# Side-chain swaps in a nanobody against an eL8/eL30-family protein

The site on this target mixes hydrophobic side chains, exposed strand backbone and charges of both signs. A binder has to cover the greasy surface while supplying partners for any polar groups it buries. The target is a ribosomal protein eL8/eL30/eS12/Gadd45 domain-containing protein from a Clostridiales bacterium, and the binder is a 119-residue nanobody. All structures and effects come from computation, not experiment.

Target sequence: MLNEDKPYHLISLAYKGGNLVTGTELCRSAISKGKAKLVLLSGDCSDNTRKLFTDKCLHKGIPIRIFGTKSRLGRAVGKVDRAVAAVLDEGFSREILKLIDT

Starting nanobody: QVKLQESGGGLVQPGGSLRLSCASSVPISLFRTMGWYRQAPGKQRELVAGIRTLGITNYADSVKGRFTISRDDAKNTVFLQMNSLTTEDTAVYYCNAALGAGGNGVNYWGQGTQVTVSS

Co-folded model of the target and the binder:
């Protein structure tokens, strides 16, 4: 199993349970409303998307991680390419961070 | 904006010790990895030590057993304790903070602090 498959399995579960949103506008809203507990940014996202979410998250004190690809994140949530996801649940956030940061 | 400020460099005799500090303007818990790199004149910058949010550390082979990286999240600071220094440890030491694994992410760098090991 590839190192990145385990985080994407948890991302899929979080999305299925309503504990993760994806897409630029939903993620921006979740950050602004204080609902985002972790932001996940695909490594091949645009420079504008990277700067936007990095700046917002670091300003708000929200953990953000860059890993994987838009294609793989899209697949995890049953969509075409996805640049960004926001995890809304503390438990999922901790477990996903553990897998990414190991 | 993220700012990393190194301190603790200087001149030391072989066999001596130094402790480097890196203060971050934002909580260090926000980064996946913080670490120390060094660059000697004419050489490429190389990883010395890294530490992740969960406390997992890694070291370059040349410094294992002599250097210890640690973090204090309450002070937003990462440290490098350098013992048993040799002239080959002479370099500018840079603090780094990263949001992703490897070199493929957003990285922040400090300005560097000079460490000189000489008689």
């Amino acid at each position: 199993m590839l190192n990145e498959d385990k985080p994407y399995h948890l991302i899929s579960l979080a999305y299925k349970g309503g504990n993760l949103v994806t897409g630029t506008e939903l993620c921006r809203s979740a950050i602004s409303k204080g609902k985002a507990k972790l932001v996940l940014l695909s490594g091949d996202c645009s420079d504008n998307t990277r700067k936007l979410f990095t700046d917002k998250c670091l300003h708000k004190g929200i953990p953000i991680r860059i890993f994987g690809t838009k294609s793989r994140l899209g697949r995890a949530v049953g969509k075409v390419d996805r640049a960004v996801a926001a995890v809304l649940d503390e438990g999922f956030s901790r477990e996903i961070l553990k897998l990414i940061d190991t | 904006q993220v700012k990393l400020q190194e301190s603790g460099g200087g001149l030391v005799q072989p066999g001596g010790s130094l402790r480097l500090s890196c203060a971050s303007s934002v909580p260090i818990s926000l980064f996946r990895t913080m670490g120390w790199y060094r660059q000697a004149p004419g050489k490429q910058r190389e990883l010395v030590a890294g530490i992740r949010t969960l406390g997992i550390t890694n070291y370059a082979d040349s410094v294992k057993g002599r250097f210890t990286i640690s973090r204090d999240d309450a002070k937003n600071t990462v440290f490098l304790q350098m013992n048993s220094l040799t002239t080959e440890d002479t370099a500018v030491y840079y603090c780094n903070a990263a949001l992703g694994a490897g070199g493929n992410g957003v990285n922040y760098w400090g300005q560097g602090t000079q460490v000189t090991v000489s008689s």

Numbering is sequential along each chain, with no antibody scheme applied. In the starting model, the binder's CDR1 loop lies against target residues 61–65 and Leu58, CDR2 meets the target's C-terminal end, and CDR3 pairs its backbone with target Ile66. Each candidate carries binder swaps and is compared with the parent sequence, the best design up to that point.

## 1. Candidate L54F, L99I

This pair is predicted to boost binding. In CDR2, Leu54 packs only against target Lys98, whereas the broader Phe54 ring also reaches Leu97, Asp101 and Thr102. In CDR3, Ile99 keeps the packing and backbone pairing of Leu99 and adds target Thr54. Either increase in coverage could account for the gain, and both swaps enter the parent sequence.

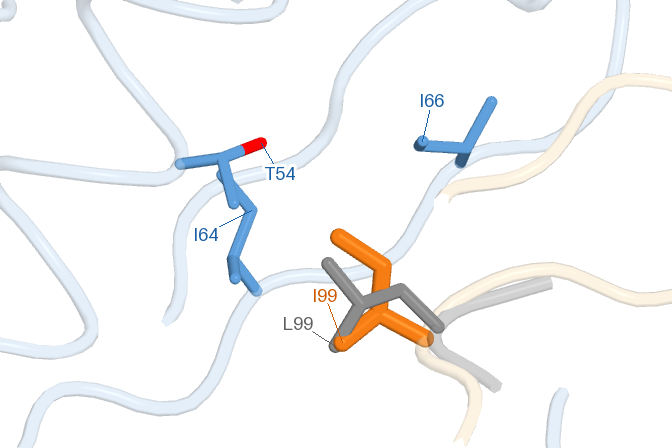
Binder swap L99I beside target Thr54, Ile64 and Ile66, with the old side chain gray, the new one orange and target residues blue. The close-ups each come from a single predicted structure, whose polar contacts are dashed; the discussion ignores those that don't recur across predictions.

## 2. Candidate R52S, G103P

The candidate is superior by the score. Arg52 of CDR2 only grazes the target's C-terminus in this parent, so serine gives up little. Neither glycine nor proline at CDR3 position 103 makes a lasting contact, but neighboring Asn104 now meets target Gly43, while binder Phe54 loses target Thr102. Proline may help by stiffening the loop, although its effect is not isolated. Both swaps are carried forward.

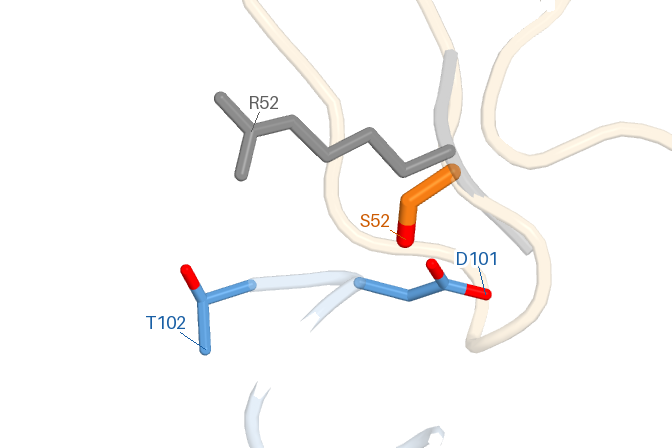
Binder swap R52S near target Asp101 and Thr102.

## 3. Candidate S29Y, I99L, N104G

Together these swaps give a predicted gain. Ser29 of CDR1 hardly reaches target Arg65, while Tyr29 rests on Pro63, a favorable type of ring-on-ring contact. Gly104 exchanges the asparagine's packing on target Gly43 for a backbone hydrogen bond to Arg50, and binder Thr53 settles against target Asp101. Restoring Leu99 gives up target Thr54, which suggests that contact is dispensable. This candidate becomes the parent sequence.

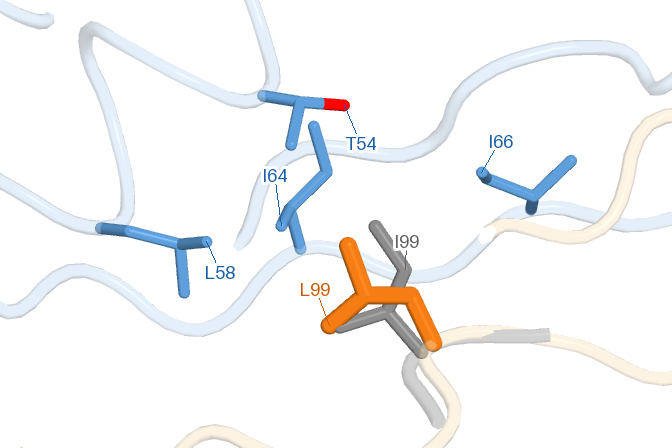
Binder swap I99L with target Thr54, Leu58, Ile64 and Ile66.

## 4. Candidate L99M, G100L, P103G

These CDR3 swaps are predicted to be severely damaging, and the parent stands. No reliable pose emerges, so the new contacts cannot be read. In the parent, Leu99 pairs with target Ile66 and Gly100 lies just beside it. Added bulk there, or a looser loop without proline, could disturb that pairing.

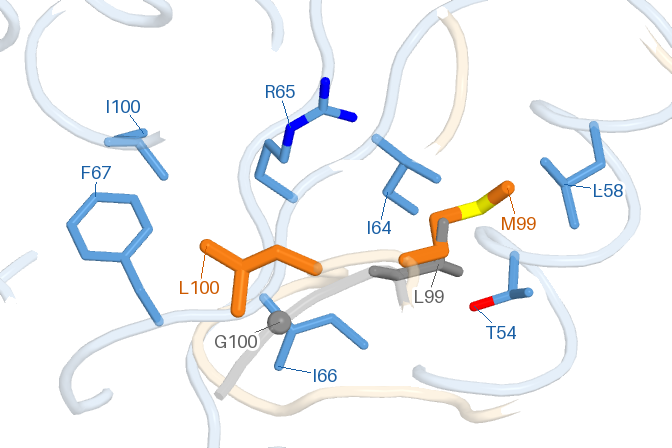
Binder swaps L99M and G100L, laid onto the parent's pose, near target Ile64, Arg65 and Ile66.

## 5. Candidate T53V, G104D

A large predicted loss follows, and neither swap is kept. Valine resembles Thr53 of CDR2 in shape but lacks its hydroxyl, so hydrogen bonds to target Arg65 and Asp101 disappear. Asp104 contacts target Gly43 and loses the backbone bond to Arg50. Binder Tyr29 also leaves target Pro63, and a salt bridge gained between binder Arg32 and target Asp101 apparently cannot compensate.

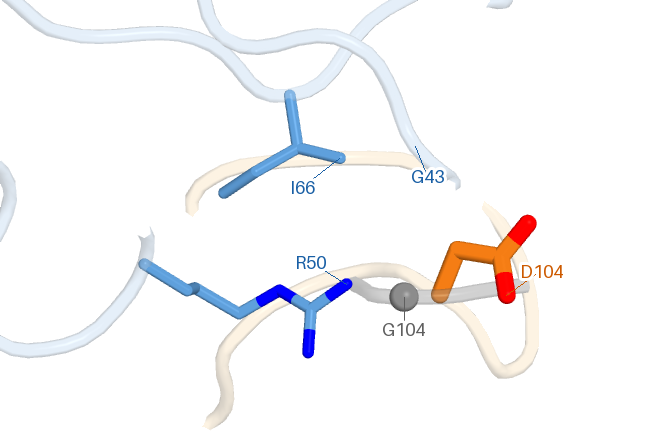
Binder swap G104D near target Gly43, Arg50 and Ile66.

## 6. Candidate S52I, G105R, Y108R

The candidate is inferior by the score and is set aside. Ser52 hydrogen-bonds to the backbone of target Asp101 in the current parent, which an isoleucine side chain cannot do. In CDR3, Arg105 skims target Ile66 just as glycine does. Arg108 trades the tyrosine's packing on target Leu58 for a salt bridge with Asp55, perhaps worth little if exposed to water. Binder Arg32 also loses its bond to the backbone of target Ile100.

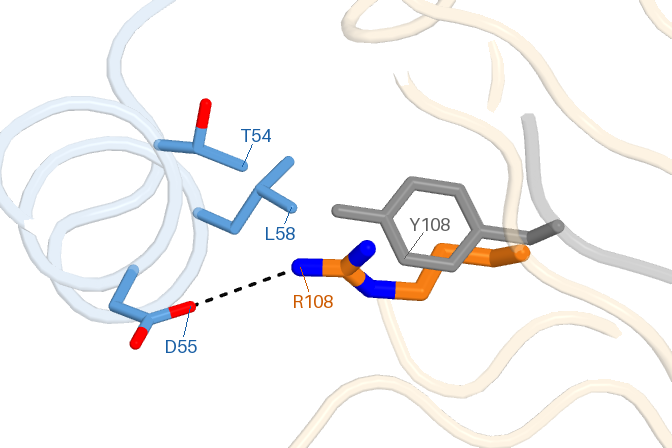
Binder swap Y108R with target Thr54, Asp55 and Leu58.

## 7. Candidate Y29K, L99V, G104E

Predicted binding diminishes sharply, leaving the parent in place. Lys29 abandons target Pro63 and sits loosely by Arg65, where like charges may repel. Val99 retains the leucine's partners, and Glu104 keeps the backbone bond to target Arg50 while adding Gly43. With so much preserved, the contacts only partly explain the size of the loss.

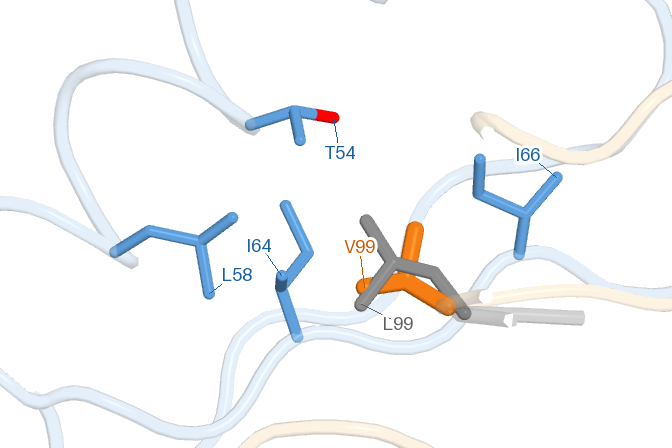
Binder swap L99V with target Thr54, Leu58, Ile64 and Ile66.

## 8. Candidate F31Y, S52D, P103S

This combination is far inferior by the score and is dropped. Tyr31 keeps the CDR1 backbone bond to target Arg65, and Ser103 gives up only a glancing contact with Gly43. Asp52 loses the serine's hydrogen bond and places a negative charge near target Asp101, a plausible source of repulsion. Binder Tyr29, Arg32 and Thr53 each lose an interaction, although Arg32 gains a salt bridge to target Asp101.

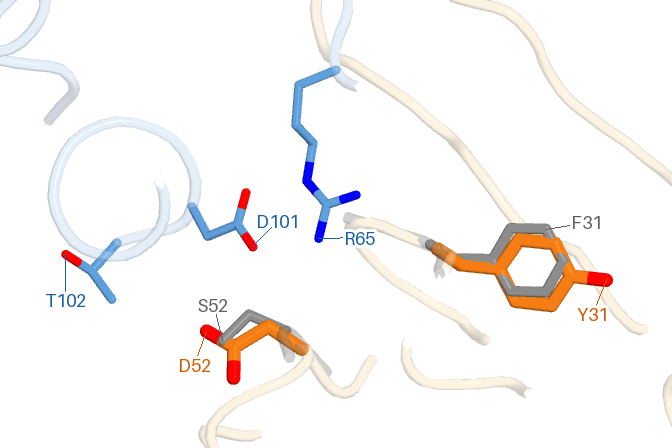
Binder swaps F31Y and S52D with target Arg65, Asp101 and Thr102.

## 9. Candidate G100Y, G104D

Replacing these two CDR3 glycines is predicted to be highly damaging, so the parent is retained. Tyr100 makes many more contacts than glycine, hydrogen-bonding to target Thr54 and packing along Ile64, Arg65 and Ile66. However, binder Phe31 loses its backbone bond to target Arg65, binder Leu30 leaves target Leu58, and Asp104 no longer bonds to target Arg50. The large ring may win its contacts by displacing CDR1.

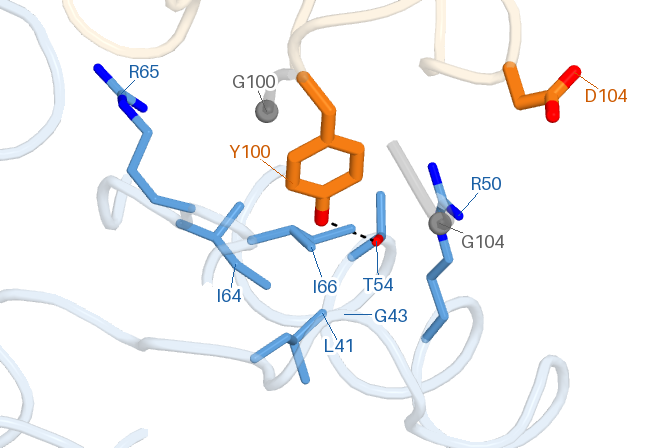
Binder swaps G100Y and G104D near target Arg50, Thr54, Ile64, Arg65 and Ile66.

## 10. Candidate Y29F, F54A

The outcome is a large predicted loss, and the parent is unchanged. Phe29 still packs on target Pro63. Ala54 is too short to replace the ring against target Leu97, Lys98 and Asp101, and adjacent Thr53 also loses its hold on Asp101. The vacated CDR2 contact is the likelier cause.

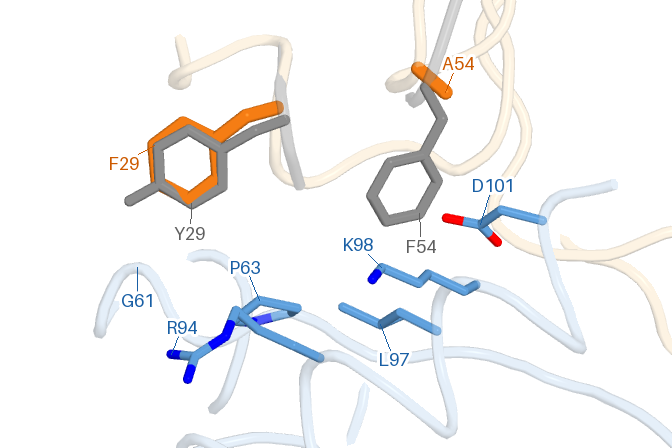
Binder swaps Y29F and F54A with target Pro63, Leu97, Lys98 and Asp101.

## 11. Candidate T53V, F54R, G104D

These swaps are predicted to diminish binding greatly and are discarded. Val53 again forfeits the threonine's hydrogen bonds. Arg54 touches target Asp101 but leaves Leu97 and Lys98, a hydrophobic and positively charged patch that probably suits it poorly. Asp104 keeps the backbone bond to target Arg50 this time, so that bond alone does not sustain the design. CDR1 also loses several contacts.

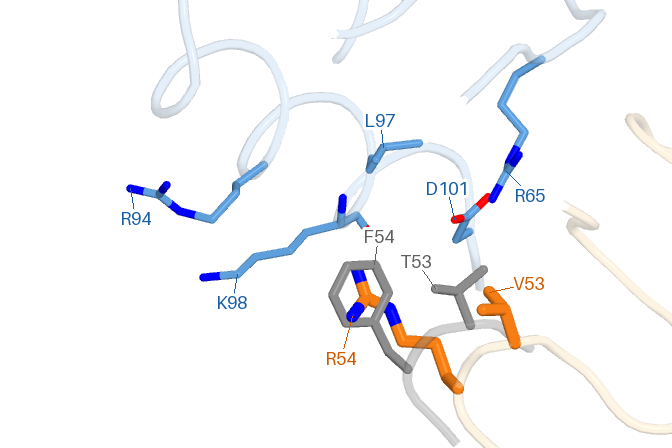
Binder swaps F54R and T53V with target Arg65, Leu97, Lys98 and Asp101.

## 12. Candidate R32L, F54A

The pair is inferior by the score and is not adopted. Leu32 in CDR1 still packs on target Arg65 and Asp101 but cannot supply the arginine's hydrogen bond to the Ile100 backbone. Ala54 again has no stable contact, and binder Thr53 loses both hydrogen bonds. The contacts do not explain why this loss is milder than that of candidate 10.

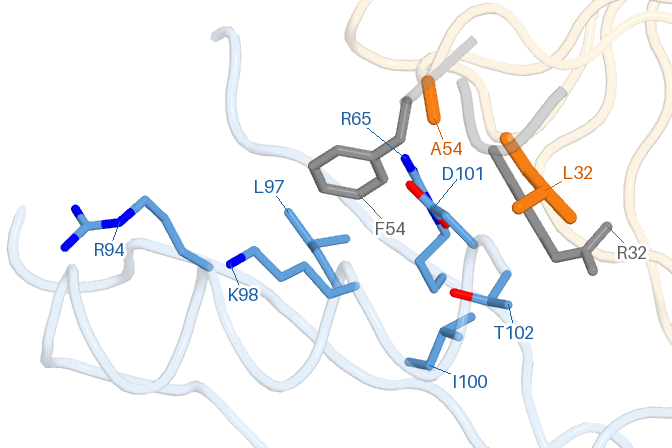
Binder swaps R32L and F54A near target Arg65, Leu97, Lys98, Ile100 and Asp101.

## 13. Candidate R32G, L99F

This candidate brings a predicted loss, so the parent stays. Gly32 surrenders the arginine's packing and its hydrogen bond to target Ile100. Phe99 keeps its strand contacts and extends to target Thr54 and Leu58, but binder Leu30 and Tyr108 both lose Leu58. The ring seems largely to take over surface that is already covered.

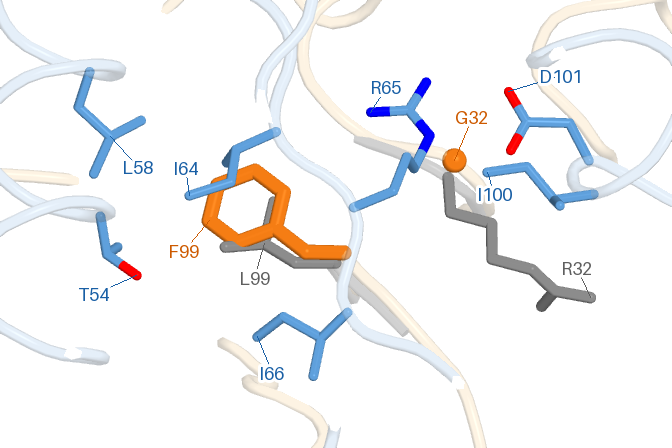
Binder swaps L99F and R32G with target Leu58, Ile64, Arg65, Ile66 and Ile100.

## 14. Candidate F54L, G104S

The two swaps are predicted to diminish binding and are not retained. Leu54 contacts target Asp101 and Thr102 but misses Leu97 and Lys98, suggesting that it fills this site less well than the ring. Ser104 loses the backbone bond to target Arg50, and binder Tyr29, Arg32 and Thr53 each shed an interaction.

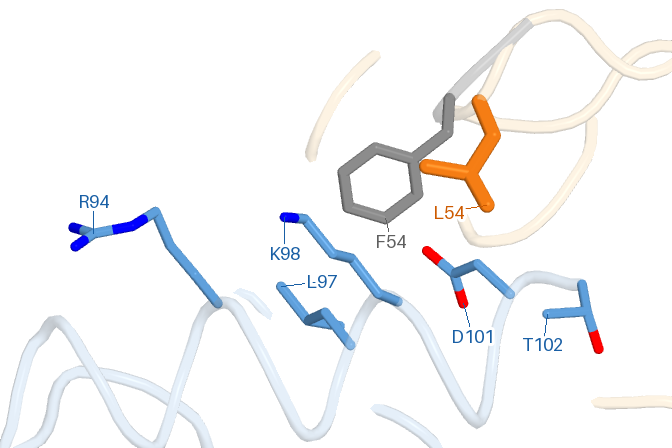
Binder swap F54L with target Arg94, Leu97, Lys98, Asp101 and Thr102.

## 15. Candidate F31T, I56E, L99I

By the score, this set is inferior to the parent, which remains. Thr31 preserves the backbone bond to target Arg65. Glu56 in CDR2 touches target Thr102 as isoleucine does, but brings negative charge toward the acidic C-terminus. Ile99 still packs on the strand but loses its backbone pairing with target Ile66, while binder Leu30 gains one with Ile64. Since isoleucine keeps the pairing in candidate 1, its effect probably depends on context.

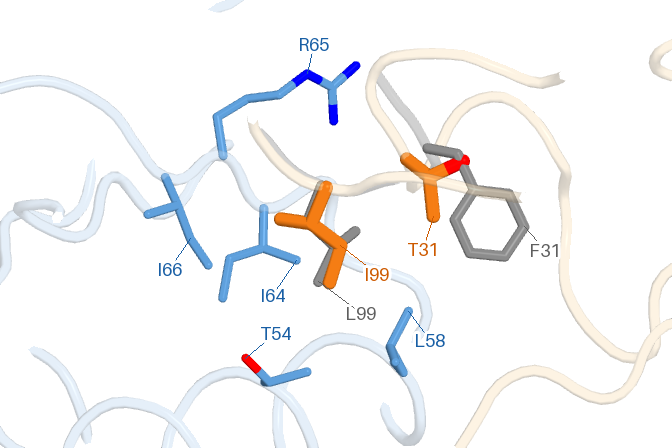
Binder swaps L99I and F31T with target Ile64, Arg65 and Ile66.

## 16. Candidate G104A, G105A

Adding these two methyl groups is predicted to be damaging, and the parent is kept. Ala104 touches target Gly43 in place of the backbone bond to Arg50, and Ala105 loses the glycine's faint contact with target Ile66. This stretch of CDR3 may need backbone angles that glycine adopts most easily.

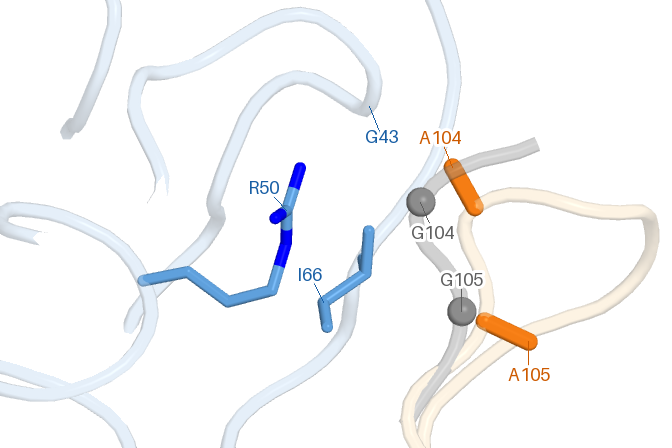
Binder swaps G104A and G105A near target Gly43, Arg50 and Ile66.

## The resulting design

Candidate 3 is the best overall. It carries S29Y, R52S, L54F, G103P and N104G, is far superior to the start by the score, and has a confidently predicted interface.

Final nanobody: QVKLQESGGGLVQPGGSLRLSCASSVPIYLFRTMGWYRQAPGKQRELVAGISTFGITNYADSVKGRFTISRDDAKNTVFLQMNSLTTEDTAVYYCNAALGAGPGGVNYWGQGTQVTVSS

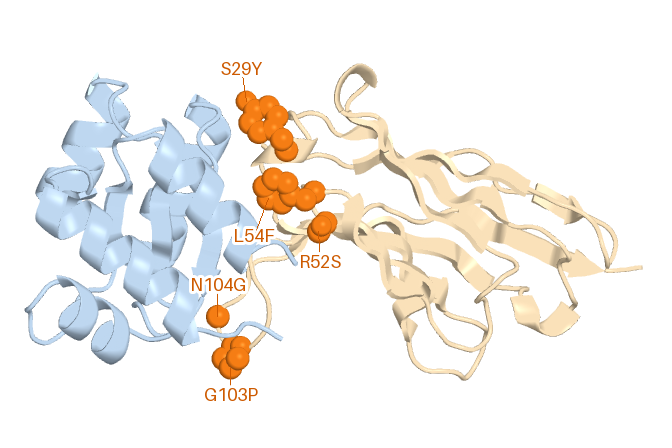
The final complex, with the target pale blue, the binder pale orange and side chains that differ from the start as orange spheres.

## What the predictions favor at this site

Every candidate combines swaps, so preferences at single positions are inferences. Along the target strand, the predictions favor backbone hydrogen bonds from binder Leu30 and Phe31 to target Arg65, and from binder Leu99 to target Ile66. Hydrophobic side chains surround these bonds: a binder ring at 29 on target Pro63, binder Leu30 and Tyr108 on target Leu58, and a medium aliphatic residue at binder 99 with Val106 on target Ile66.

At the target's C-terminal end, the preferred binder has Phe54 against target Leu97 and Lys98, small hydroxyl side chains at 52 and 53 bonding to target Asp101, and Arg32 reaching the backbone of target Ile100. In CDR3, the favored loop has proline at 103 and glycines at 100, 104 and 105, with the Gly104 backbone bonding to target Arg50.

The swaps to avoid, on these predictions, shrink or charge binder position 54, remove the hydroxyls at 52 and 53, put acids near the target's C-terminus, or add side chains to those CDR3 glycines. New salt bridges and extra packing do not appear to repay the loss of existing hydrogen bonds and hydrophobic cover.